# Design review: an antibody Fv against ribosomal protein bS20

The target is small ribosomal subunit protein bS20, from the Terrabacteria group.

Target sequence: MANIKSQKKRNITNAKAHERNKAVRSEMKQRTKTALNSGDEADVQAAIKRIDTAAQKGIIHKNAAARKKSRLMKQVNAAS

Starting Fv, with heavy (HC) and light (LC) chains each numbered sequentially: VH: QITLKESGPTLVKPTQTLTLTCTVSGFDVLFSIVHWIRQPPGKALEWLGVIKFFDDKSYNAAFMSRLTITKDNSKNQVVLTMNNMDPVDTATYYCARNKGHKNSLLYWGQGTLVTVSS VL: DIQMTQSPSSLSASVGDRVTITCKASQDISKRLAWYQQKPGKAPKLLIYDASTRATGVPDRFSGSGYGTDFTFTISSLQPEDIATYFCQQGREGPLTFGQGTKLEIK

Backbone model:
């Protein structure tokens, strides 16, 4: 018989990680959209911080974080 | 609080190279777009150039043969270098930062007067 | 380069007067027009951007209008602290270019 307590603990831990990761992705998406719309340096810096946080937490790969930051900054350069 | 401050020499002899530093506070220069503008006494402002993300630069064609703008990220500074100074280059030099995408200059340094004379 | 022609070059008015300054671009700049106030020995202060939008903290007596090539800046009721030089700037394309300015004095 599989360890029911161990499986329950894994399920609870996975659900907590899923909610935390969803919140981080949502904040990253929101900050990126705000920065693109405004072009304000403070908004760009906030978006960069959230992208870096997502990478630090392993929610996105460091290469994906680098690409997201580069695209954001190139788009702001072009609109400036 | 976001601030910019220009520093450098106030007197330069003709033919010499001017180096001015814009020290920024309240934000990271790496993630900033900074313009240099000058104002000869009693005259209109003249835009010199801009440095953006990834050191992407644009210079006013009237000055670009003798103008260099760089970032020093370790000191949070933007540096203007202008070669072959002439008395007509006497002006107050400003660094300034955009209002987002608008190419309107919201934050200005106090300016520094540079006099070019023998 | 886009030339900005500003008029008048100087203007004398009384406290409470309506003041109007015009700026003409040598080519279409859409609404990419800013207005600045500059007092002696000071850096310019942004008052209006996108032709008609007041910057944060700018009193509502300052206004701007226009699109394309012809732009107007208005002070609806002149105050003593409004003594300054005012100038326009196009932000449509580089090099960014400025009007020569209008020196505003009190009678």
């Amino acid at each position: 018989m599989a360890n029911i307590k161990s499986q329950k603990k894994r399920n609870i831990t996975n659900a907590k990680a899923h909610e935390r990761n969803k919140a981080v992705r949502s904040e990253m998406k929101q900050r990126t959209k705000t920065a693109l719309n405004s072009g304000d340096e403070a908004d760009v810096q906030a978006a960069i911080k959230r992208i870096d946080t997502a990478a630090q937490k392993g929610i996105i790969h460091k290469n994906a974080a680098a690409r997201k930051k580069s695209r954001l900054m190139k788009q702001v350069n072009a609109a400036s | 609080q976001i601030t910019l401050k220009e520093s450098g020499p106030t007197l330069v002899k003709p033919t010499q190279t001017l180096t001015l530093t814009c020290t920024v506070s309240g934000f990271d220069v790496l993630f900033s777009i900074v313009h240099w503008i000058r104002q000869p006494p009693g005259k209109a402002l003249e835009w010199l150039g801009v440095i953006k993300f990834f050191d992407d630069k644009s210079y006013n064609a009237a000055f670009m043969s003798r103008l260099t703008i760089t970032k020093d990220n370790s000191k949070n500074q933007v540096v203007l270098t202008m070669n072959n100074m002439d008395p007509v280059d006497t002006a107050t030099y400003y660094c300034a930062r955009n209002k987002g995408h608008k190419n309107s200059l919201l934050y200005w340094g106090q300016g520094t007067l540079v006099t070019v004379s023998s | 380069d886009i030339q900005m022609t500003q008029s008048p070059s100087s203007l004398s008015a009384s406290v409470g007067d309506r003041v109007t300054i015009t700026c003409k671009a040598s080519q279409d700049i859409s609404k990419r027009l800013a207005w600045y106030q500059q007092k002696p020995g000071k850096a310019p202060k942004l008052l209006i951007y996108d032709a008609s939008t007041r910057a944060t903290g700018v009193p509502d007596r300052f206004s701007g209008s226009g699109y394309g090539t012809d732009f107007t800046f208005t002070i609806s009721s002149l105050q003593p602290e409004d003594i300054a030089t005012y100038f326009c700037q196009q932000g449509r394309e580089g090099p960014l270019t400025f009007g020569q300015g209008t020196k505003l004095e009190i009678k």

All structures and binding outcomes here are computational predictions, and none has been measured.

## 1. HC Asp28Asn/Phe53Leu

HC Asp28Asn/Phe53Leu is likely a setback relative to the starting Fv, which remains the template. HC Phe53 lies against target Val44, Met73, Val76 and Asn77, a largely hydrophobic helical surface. Leucine keeps the backbone hydrogen bond to target Asn77 but no longer reaches Val44, a loss that may outweigh new packing between HC His101 and target Ser80. HC residue 28 makes no stable contact in either form.

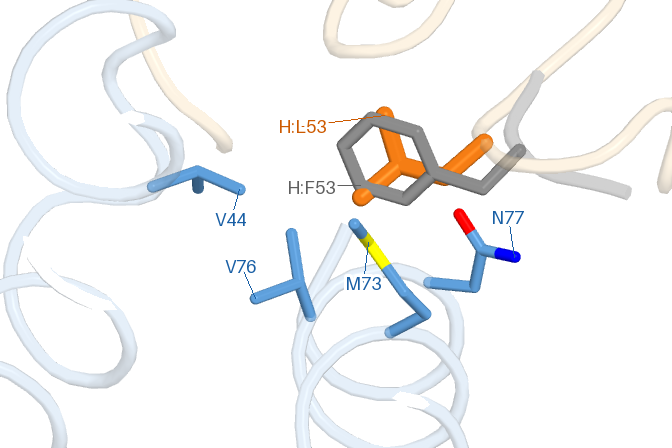
HC Phe53Leu, with the old side chain in gray, the new one in orange, and target Val44, Met73, Val76 and Asn77 in blue. The close-ups each come from a single predicted structure, whose polar contacts are dashed; some don't hold up in repeat predictions, and the text doesn't count them.

## 2. HC Lys52Gly/Phe53Val/Gly100Met

Once HC Lys52Gly/Phe53Val/Gly100Met is in the sequence, affinity is predicted to be far lower. In the template, HC Lys52 hydrogen-bonds to the backbone of target Asn77 and Ser80, and the HC Gly100 backbone bonds to target Asp40. The mutant cannot be placed reliably. Stripping both the amine and the neighboring ring from CDR-H2 is a plausible cause, though the methionine may contribute.

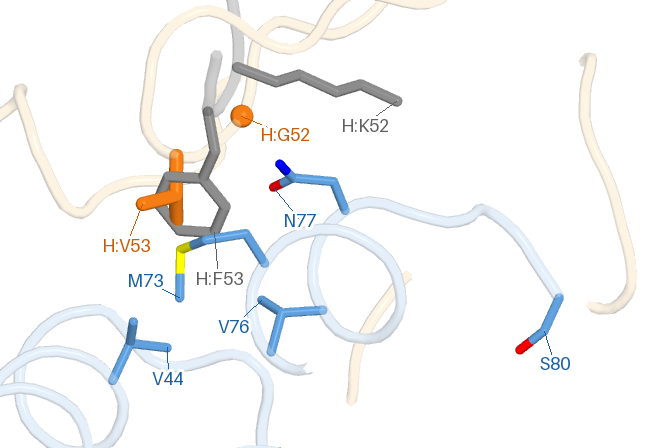
HC Phe53Val and Lys52Gly with target Val44, Met73, Val76, Asn77 and Ser80.

## 3. HC Asp28Asn/Ile33Phe/His101Asn

The HC Asp28Asn/Ile33Phe/His101Asn mutant's affinity is estimated to be close to the template's, and it is not adopted. HC His101 bonds to the backbone of target Leu36, Ser38 and Gly39, whereas asparagine, in a shifted pose, only grazes Asp40. HC Gly100 loses its hydrogen bond, and HC Phe31 trades packing against target Ile48 for a backbone bond to Gln45. New packing of HC Phe33 against target Ser80, and of HC Phe53 against target Glu41, may compensate.

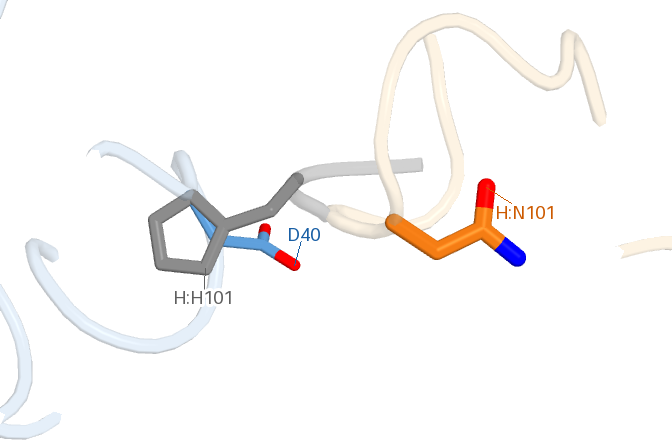
HC His101Asn near target Asp40, with the old binder laid onto the new pose.

## 4. HC Lys52Tyr/His101Ser

HC Lys52Tyr/His101Ser is likely a major setback, and no dependable pose emerges. Tyrosine puts a rigid ring where a flexible amine reaches the target's C-terminal backbone. Serine is probably too short to reproduce the histidine's packing against target Ser38, Gly39, Val76 and Ala79. Either mutation could be responsible.

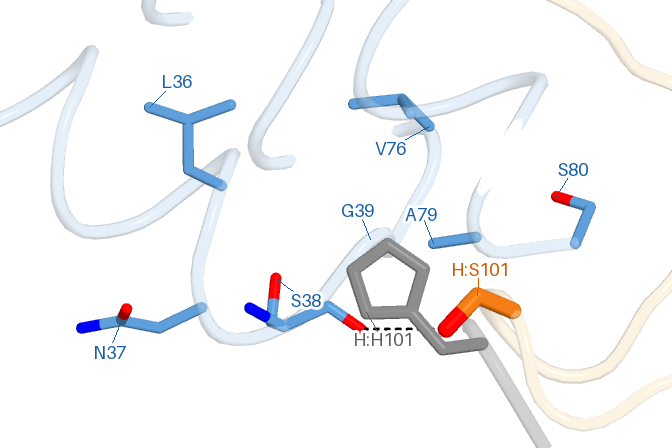
HC His101Ser with target Leu36 through Gly39, Val76, Ala79 and Ser80.

## 5. HC Ile33Phe/Phe53Leu and LC Arg92Tyr

With HC Ile33Phe/Phe53Leu and LC Arg92Tyr in place, affinity is expected to be lower. HC residue 33 exchanges its backbone bond to target Glu41 for packing against Val76 and Ser80, while HC Leu53 again falls short of target Val44. HC Lys52 also loses its bond to the target Ser80 backbone, and HC Phe54 leaves target Lys74. Together, these losses may exceed the gain. LC residue 92 has no lasting contact before or after.

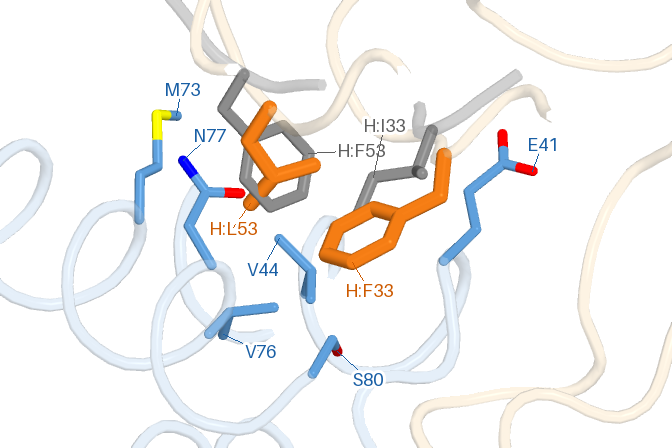
HC Phe53Leu and Ile33Phe with target Glu41, Val44, Met73, Val76, Asn77 and Ser80.

## 6. HC Phe53Trp/Asp56Ser/Gly100Ala

The estimated affinity of HC Phe53Trp/Asp56Ser/Gly100Ala is far below the template's. HC Asp56 only brushes target Asn77, so it has little direct contact to lose. Tryptophan adds bulk against the helices, and alanine may restrict the CDR-H3 backbone where it bonds to target Asp40. Without a trustworthy pose, both explanations are conjecture.

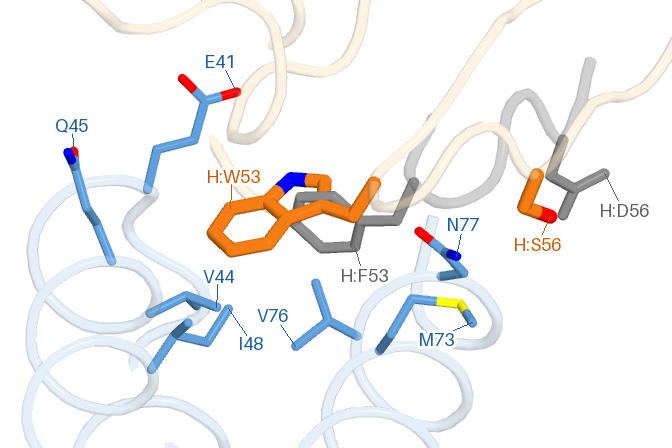
HC Phe53Trp and Asp56Ser with target Glu41, Val44, Ile48, Met73, Val76 and Asn77.

## 7. HC Asp28Gln/Ile33Gln/Asp56Gln

HC Asp28Gln/Ile33Gln/Asp56Gln is likely a setback. HC Gln33 retains the backbone bond to target Glu41 and adds a hydrogen bond to Ser80. HC Gln56 settles against target Asn77, and HC Gln28 just reaches target Gln45. These apparent gains do not explain the result.

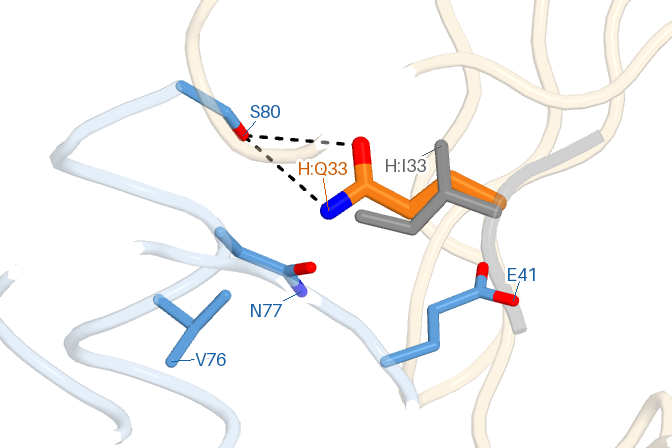
HC Ile33Gln with target Glu41, Val76, Asn77 and Ser80.

## 8. HC Phe27Lys/Phe31Asn/Phe53Leu

Once HC Phe27Lys/Phe31Asn/Phe53Leu is introduced, predicted affinity falls sharply. In the template, HC Phe31 covers target Ile48 and Met73, and HC Phe27 lightly touches target Glu41 and Gln45. The mutant has no reliable pose. Making both positions polar while shrinking HC residue 53 probably leaves too little nonpolar surface to meet the helices.

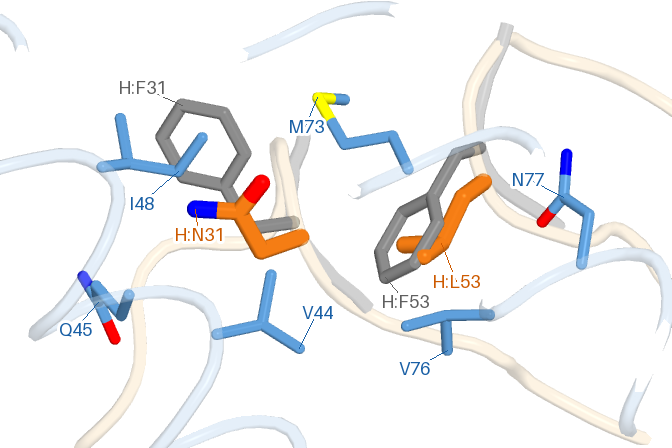
HC Phe53Leu and Phe31Asn, laid onto the template's pose, with target Val44, Gln45, Ile48, Met73, Val76 and Asn77.

## 9. HC Ile33Phe/Phe54Met

The HC Ile33Phe/Phe54Met mutant's affinity is estimated to be higher than the template's. HC Phe33 gives up the backbone bond to target Glu41 and spreads its ring over Val76, Asn77 and Ser80. HC Met54 meets the same target residues as phenylalanine: Ser70, Met73 and Lys74. Broader coverage of the helix end may help, as may methionine's flexibility, but their effects cannot be separated. This mutant becomes the template.

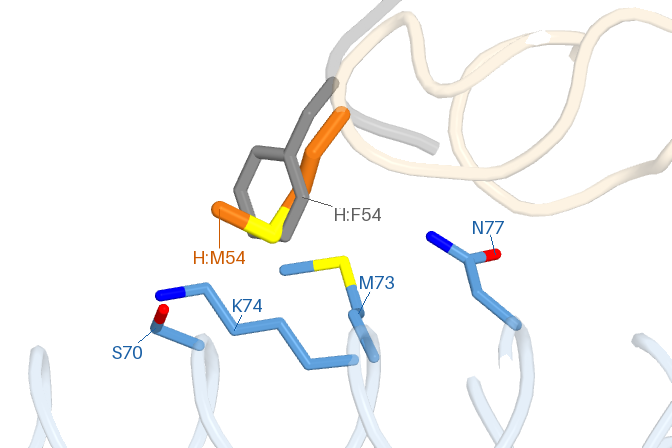
HC Phe54Met with target Ser70, Met73, Lys74 and Asn77.

## 10. HC Lys52Tyr/Phe53Thr

HC Lys52Tyr/Phe53Thr is likely a severe setback. Tyrosine removes the lysine that bonds to target Ser80 and the Asn77 backbone, while small, polar threonine seems a poor partner for target Val44, Met73 and Val76. This reading rests on the template's contacts, since the mutant's placement is uncertain.

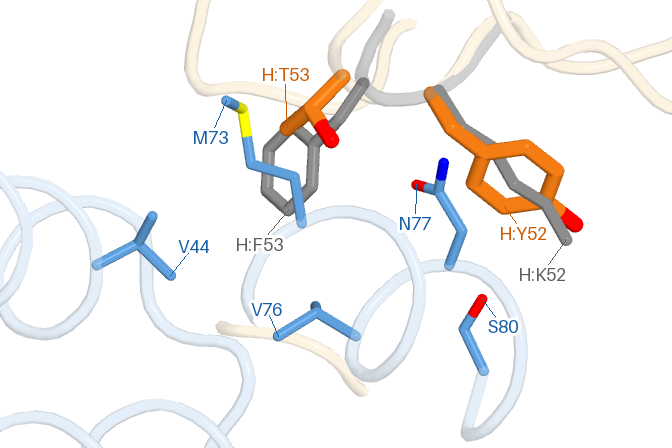
HC Phe53Thr and Lys52Tyr, laid onto the template's pose, with target Val44, Met73, Val76, Asn77 and Ser80.

## 11. HC His101Asn/Ser104Leu

With HC His101Asn/Ser104Leu in the sequence, affinity is predicted to be essentially unchanged. HC Asn101 keeps the packing and backbone-to-backbone bond with target Ser38, and bonds to the backbone of Asn37 instead of Leu36 and Gly39. That smaller polar attachment may be enough to replace the histidine's wider reach. HC residue 104 makes no stable contact either way, and HC Phe27 loses its packing against target Glu41. The template stays.

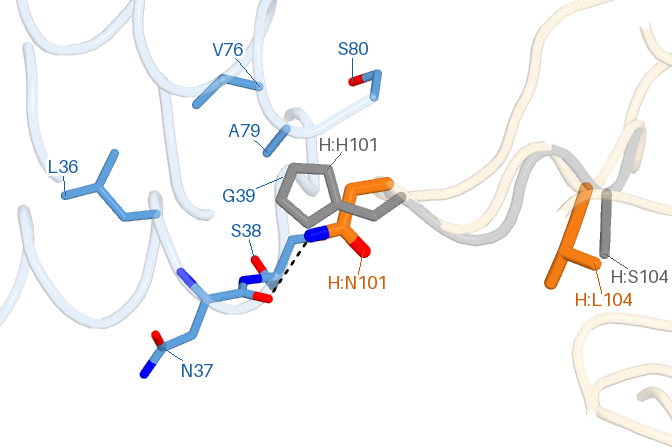
HC His101Asn and Ser104Leu with target Leu36 through Gly39, Val76, Ala79 and Ser80.

## 12. HC Phe33Tyr/Phe53Trp/Met54Leu

The affinity of HC Phe33Tyr/Phe53Trp/Met54Leu is estimated to be lower than the template's. HC Tyr33 gains hydrogen bonds to target Glu41, Val76, Asn77 and Ser80, and HC Trp53 extends to target Glu41. However, HC Leu54 loses target Ser70, HC residues 33 and 101 both stop packing against target Val76, and HC His101 loses its bond to target Leu36 and its packing against Gly39. The added polar contacts may not repay the lost packing.

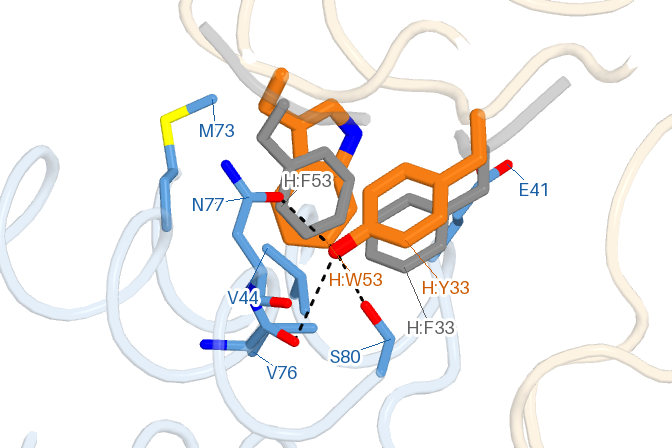
HC Phe53Trp and Phe33Tyr with target Glu41, Val44, Met73, Val76, Asn77 and Ser80.

## 13. HC Phe31Tyr/Phe53Leu/His101Asn

HC Phe31Tyr/Phe53Leu/His101Asn is likely an improvement. HC Phe31 rests against target Gln45 and Ile48 in the template, and tyrosine adds Val44, the very residue that HC Leu53 relinquishes. This handover may explain why leucine is accommodated here, unlike in mutants 1 and 5. HC Asn101 engages target Asn37 and Ser38 as in mutant 11. No single mutation can take the credit, and all three pass into the new template.

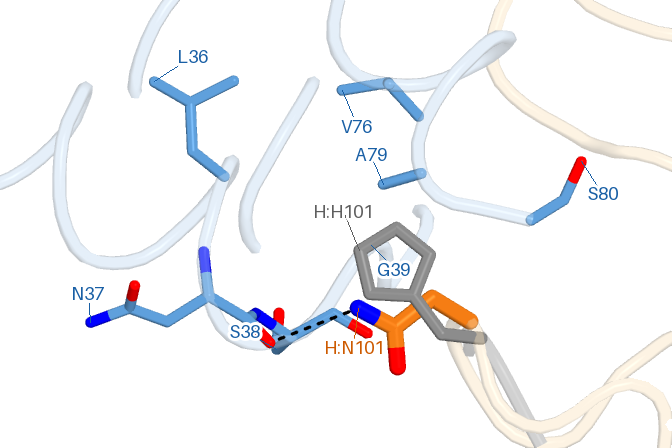
HC His101Asn with target Leu36 through Gly39, Val76, Ala79 and Ser80.

## 14. HC Lys99Met/Asn103Arg

Once HC Lys99Met/Asn103Arg is added, computed affinity stays about the same. HC Asn103 only skims target Ser80, whereas arginine lies against it and bonds to its backbone. HC Lys52 loses its own bond to that serine, so one interaction may simply replace another. HC residue 99 has no consistent contact in either form. Neither mutation is kept.

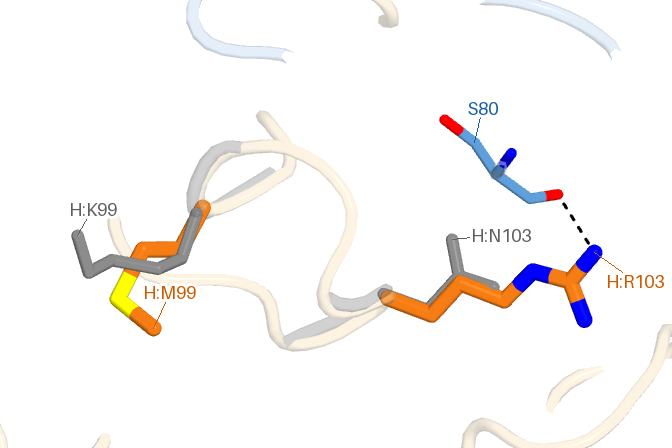
HC Asn103Arg and Lys99Met with target Ser80.

## 15. HC Met54Ala/Arg97Lys

The HC Met54Ala/Arg97Lys mutant's affinity is estimated to be close to the template's. Alanine reduces the packing against target Ser70, Met73 and Lys74 to a faint touch on Met73. Meanwhile, HC Lys97 forms a salt bridge with target Glu41, which the template's arginine hardly reaches. The changes may cancel, or both may matter little. The template is retained.

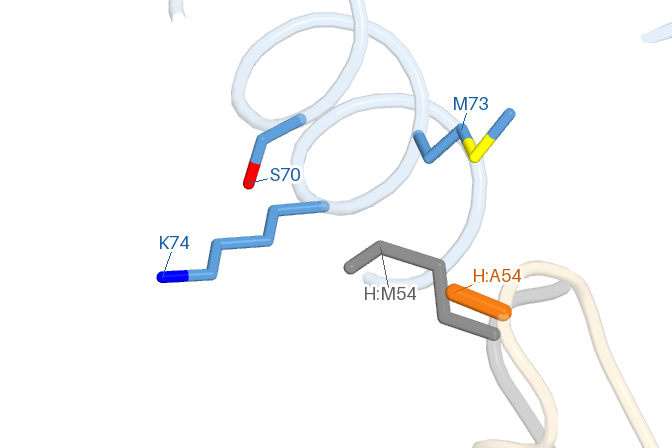
HC Met54Ala with target Ser70, Met73 and Lys74.

## 16. HC Asp28Ser/Ser32Tyr/Asn101Leu

HC Asp28Ser/Ser32Tyr/Asn101Leu is likely a large setback. HC Tyr32 gains packing against target Glu41 and Gln45 and a hydrogen bond to Gln45, while HC residue 28 loses its slight contact with both. HC Leu101 leaves target Asn37 and Ser38 for Gly39, Val76 and Ser80, and HC Tyr31 loses target Val44. Leucine's side chain cannot hydrogen-bond, and the new ring may disturb CDR-H1, but the contacts do not clearly account for so large a drop.

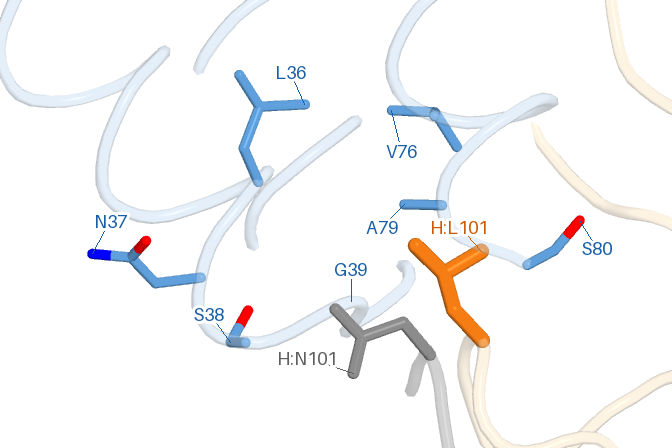
HC Asn101Leu with target Leu36 through Gly39, Val76, Ala79 and Ser80.

## 17. HC Gly100Asn/Asn101Tyr

With HC Gly100Asn/Asn101Tyr in place, affinity is expected to be roughly unchanged, and the template stands. HC residue 100 remains in marginal contact, while HC Tyr101 makes a backbone bond with target Gly39 and lies against Gly39, Val76 and Ser80. HC Tyr31 loses target Val44, and HC Leu53 stops packing against target Asn77. Possibly in compensation, HC Asp28 bonds to target Gln45, and HC Ser32 and Arg97 engage target Glu41. Mutant 16 shares the contact switch at HC residue 101 and the loss of target Val44, so those alone probably do not explain its decline.

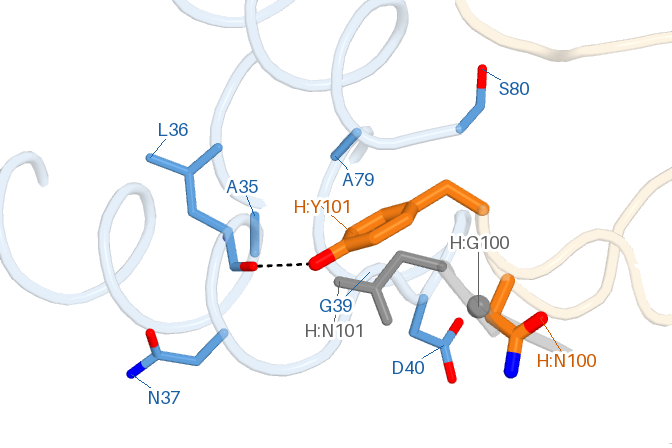
HC Asn101Tyr and Gly100Asn with target Leu36, Asn37, Gly39, Asp40, Ala79 and Ser80.

## The resulting design

Mutant 13 is the best design overall, carrying HC Phe31Tyr/Ile33Phe/Phe53Leu/Phe54Met/His101Asn. It is predicted to bind better than the starting Fv, and its interface is modelled with moderate confidence.

Final sequence: VH: QITLKESGPTLVKPTQTLTLTCTVSGFDVLYSFVHWIRQPPGKALEWLGVIKLMDDKSYNAAFMSRLTITKDNSKNQVVLTMNNMDPVDTATYYCARNKGNKNSLLYWGQGTLVTVSS VL: DIQMTQSPSSLSASVGDRVTITCKASQDISKRLAWYQQKPGKAPKLLIYDASTRATGVPDRFSGSGYGTDFTFTISSLQPEDIATYFCQQGREGPLTFGQGTKLEIK

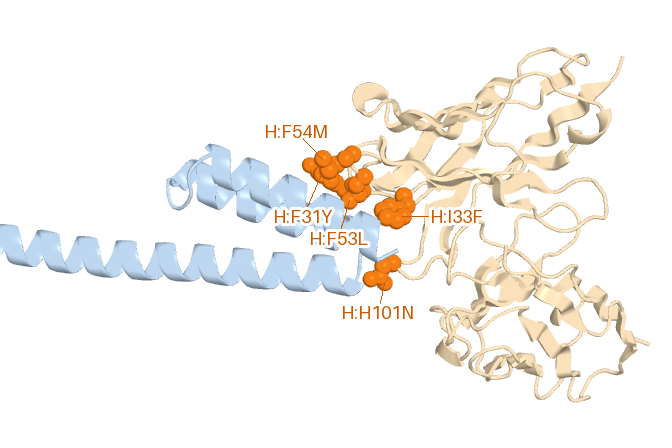
The whole final complex, with the target in pale blue, the binder in pale orange, and side chains that differ from the start as orange spheres.

## What bS20 wants from a binder

The predictions favor a heavy-chain surface that is nonpolar against the target's helices and hydrogen-bonded at its edges. Because every mutant combines mutations, preferences at individual positions are inferences.

In CDR-H1, the favored design has aromatic rings: HC Tyr31 over target Val44, Gln45 and Ile48, HC Phe33 over target Val76 and Ser80, and HC Phe27 beside target Glu41. In CDR-H2, HC residue 53 suits a hydrophobic side chain against target Met73, Val76 and Asn77, either phenylalanine or, alongside HC Tyr31, leucine. HC Met54 covers target Ser70, Met73 and Lys74, although alanine is tolerated together with HC Lys97.

At the edges, the predictions favor keeping HC Lys52 against target Asn77 and Ser80, since every mutant replacing it fares much worse. HC residue 101 suits asparagine bonding to the backbone of target Asn37 and Ser38, with histidine and tyrosine also accommodated.

The predictions disfavor the combinations containing valine, threonine or tryptophan at HC residue 53, serine or leucine at HC residue 101, tyrosine at HC residue 32, or polar, nonaromatic replacements at HC residues 27 and 31. Extra hydrogen bonds alone are a poor guide: glutamine and tyrosine at HC residue 33 both add them, and both appear in mutants with lower predicted affinity.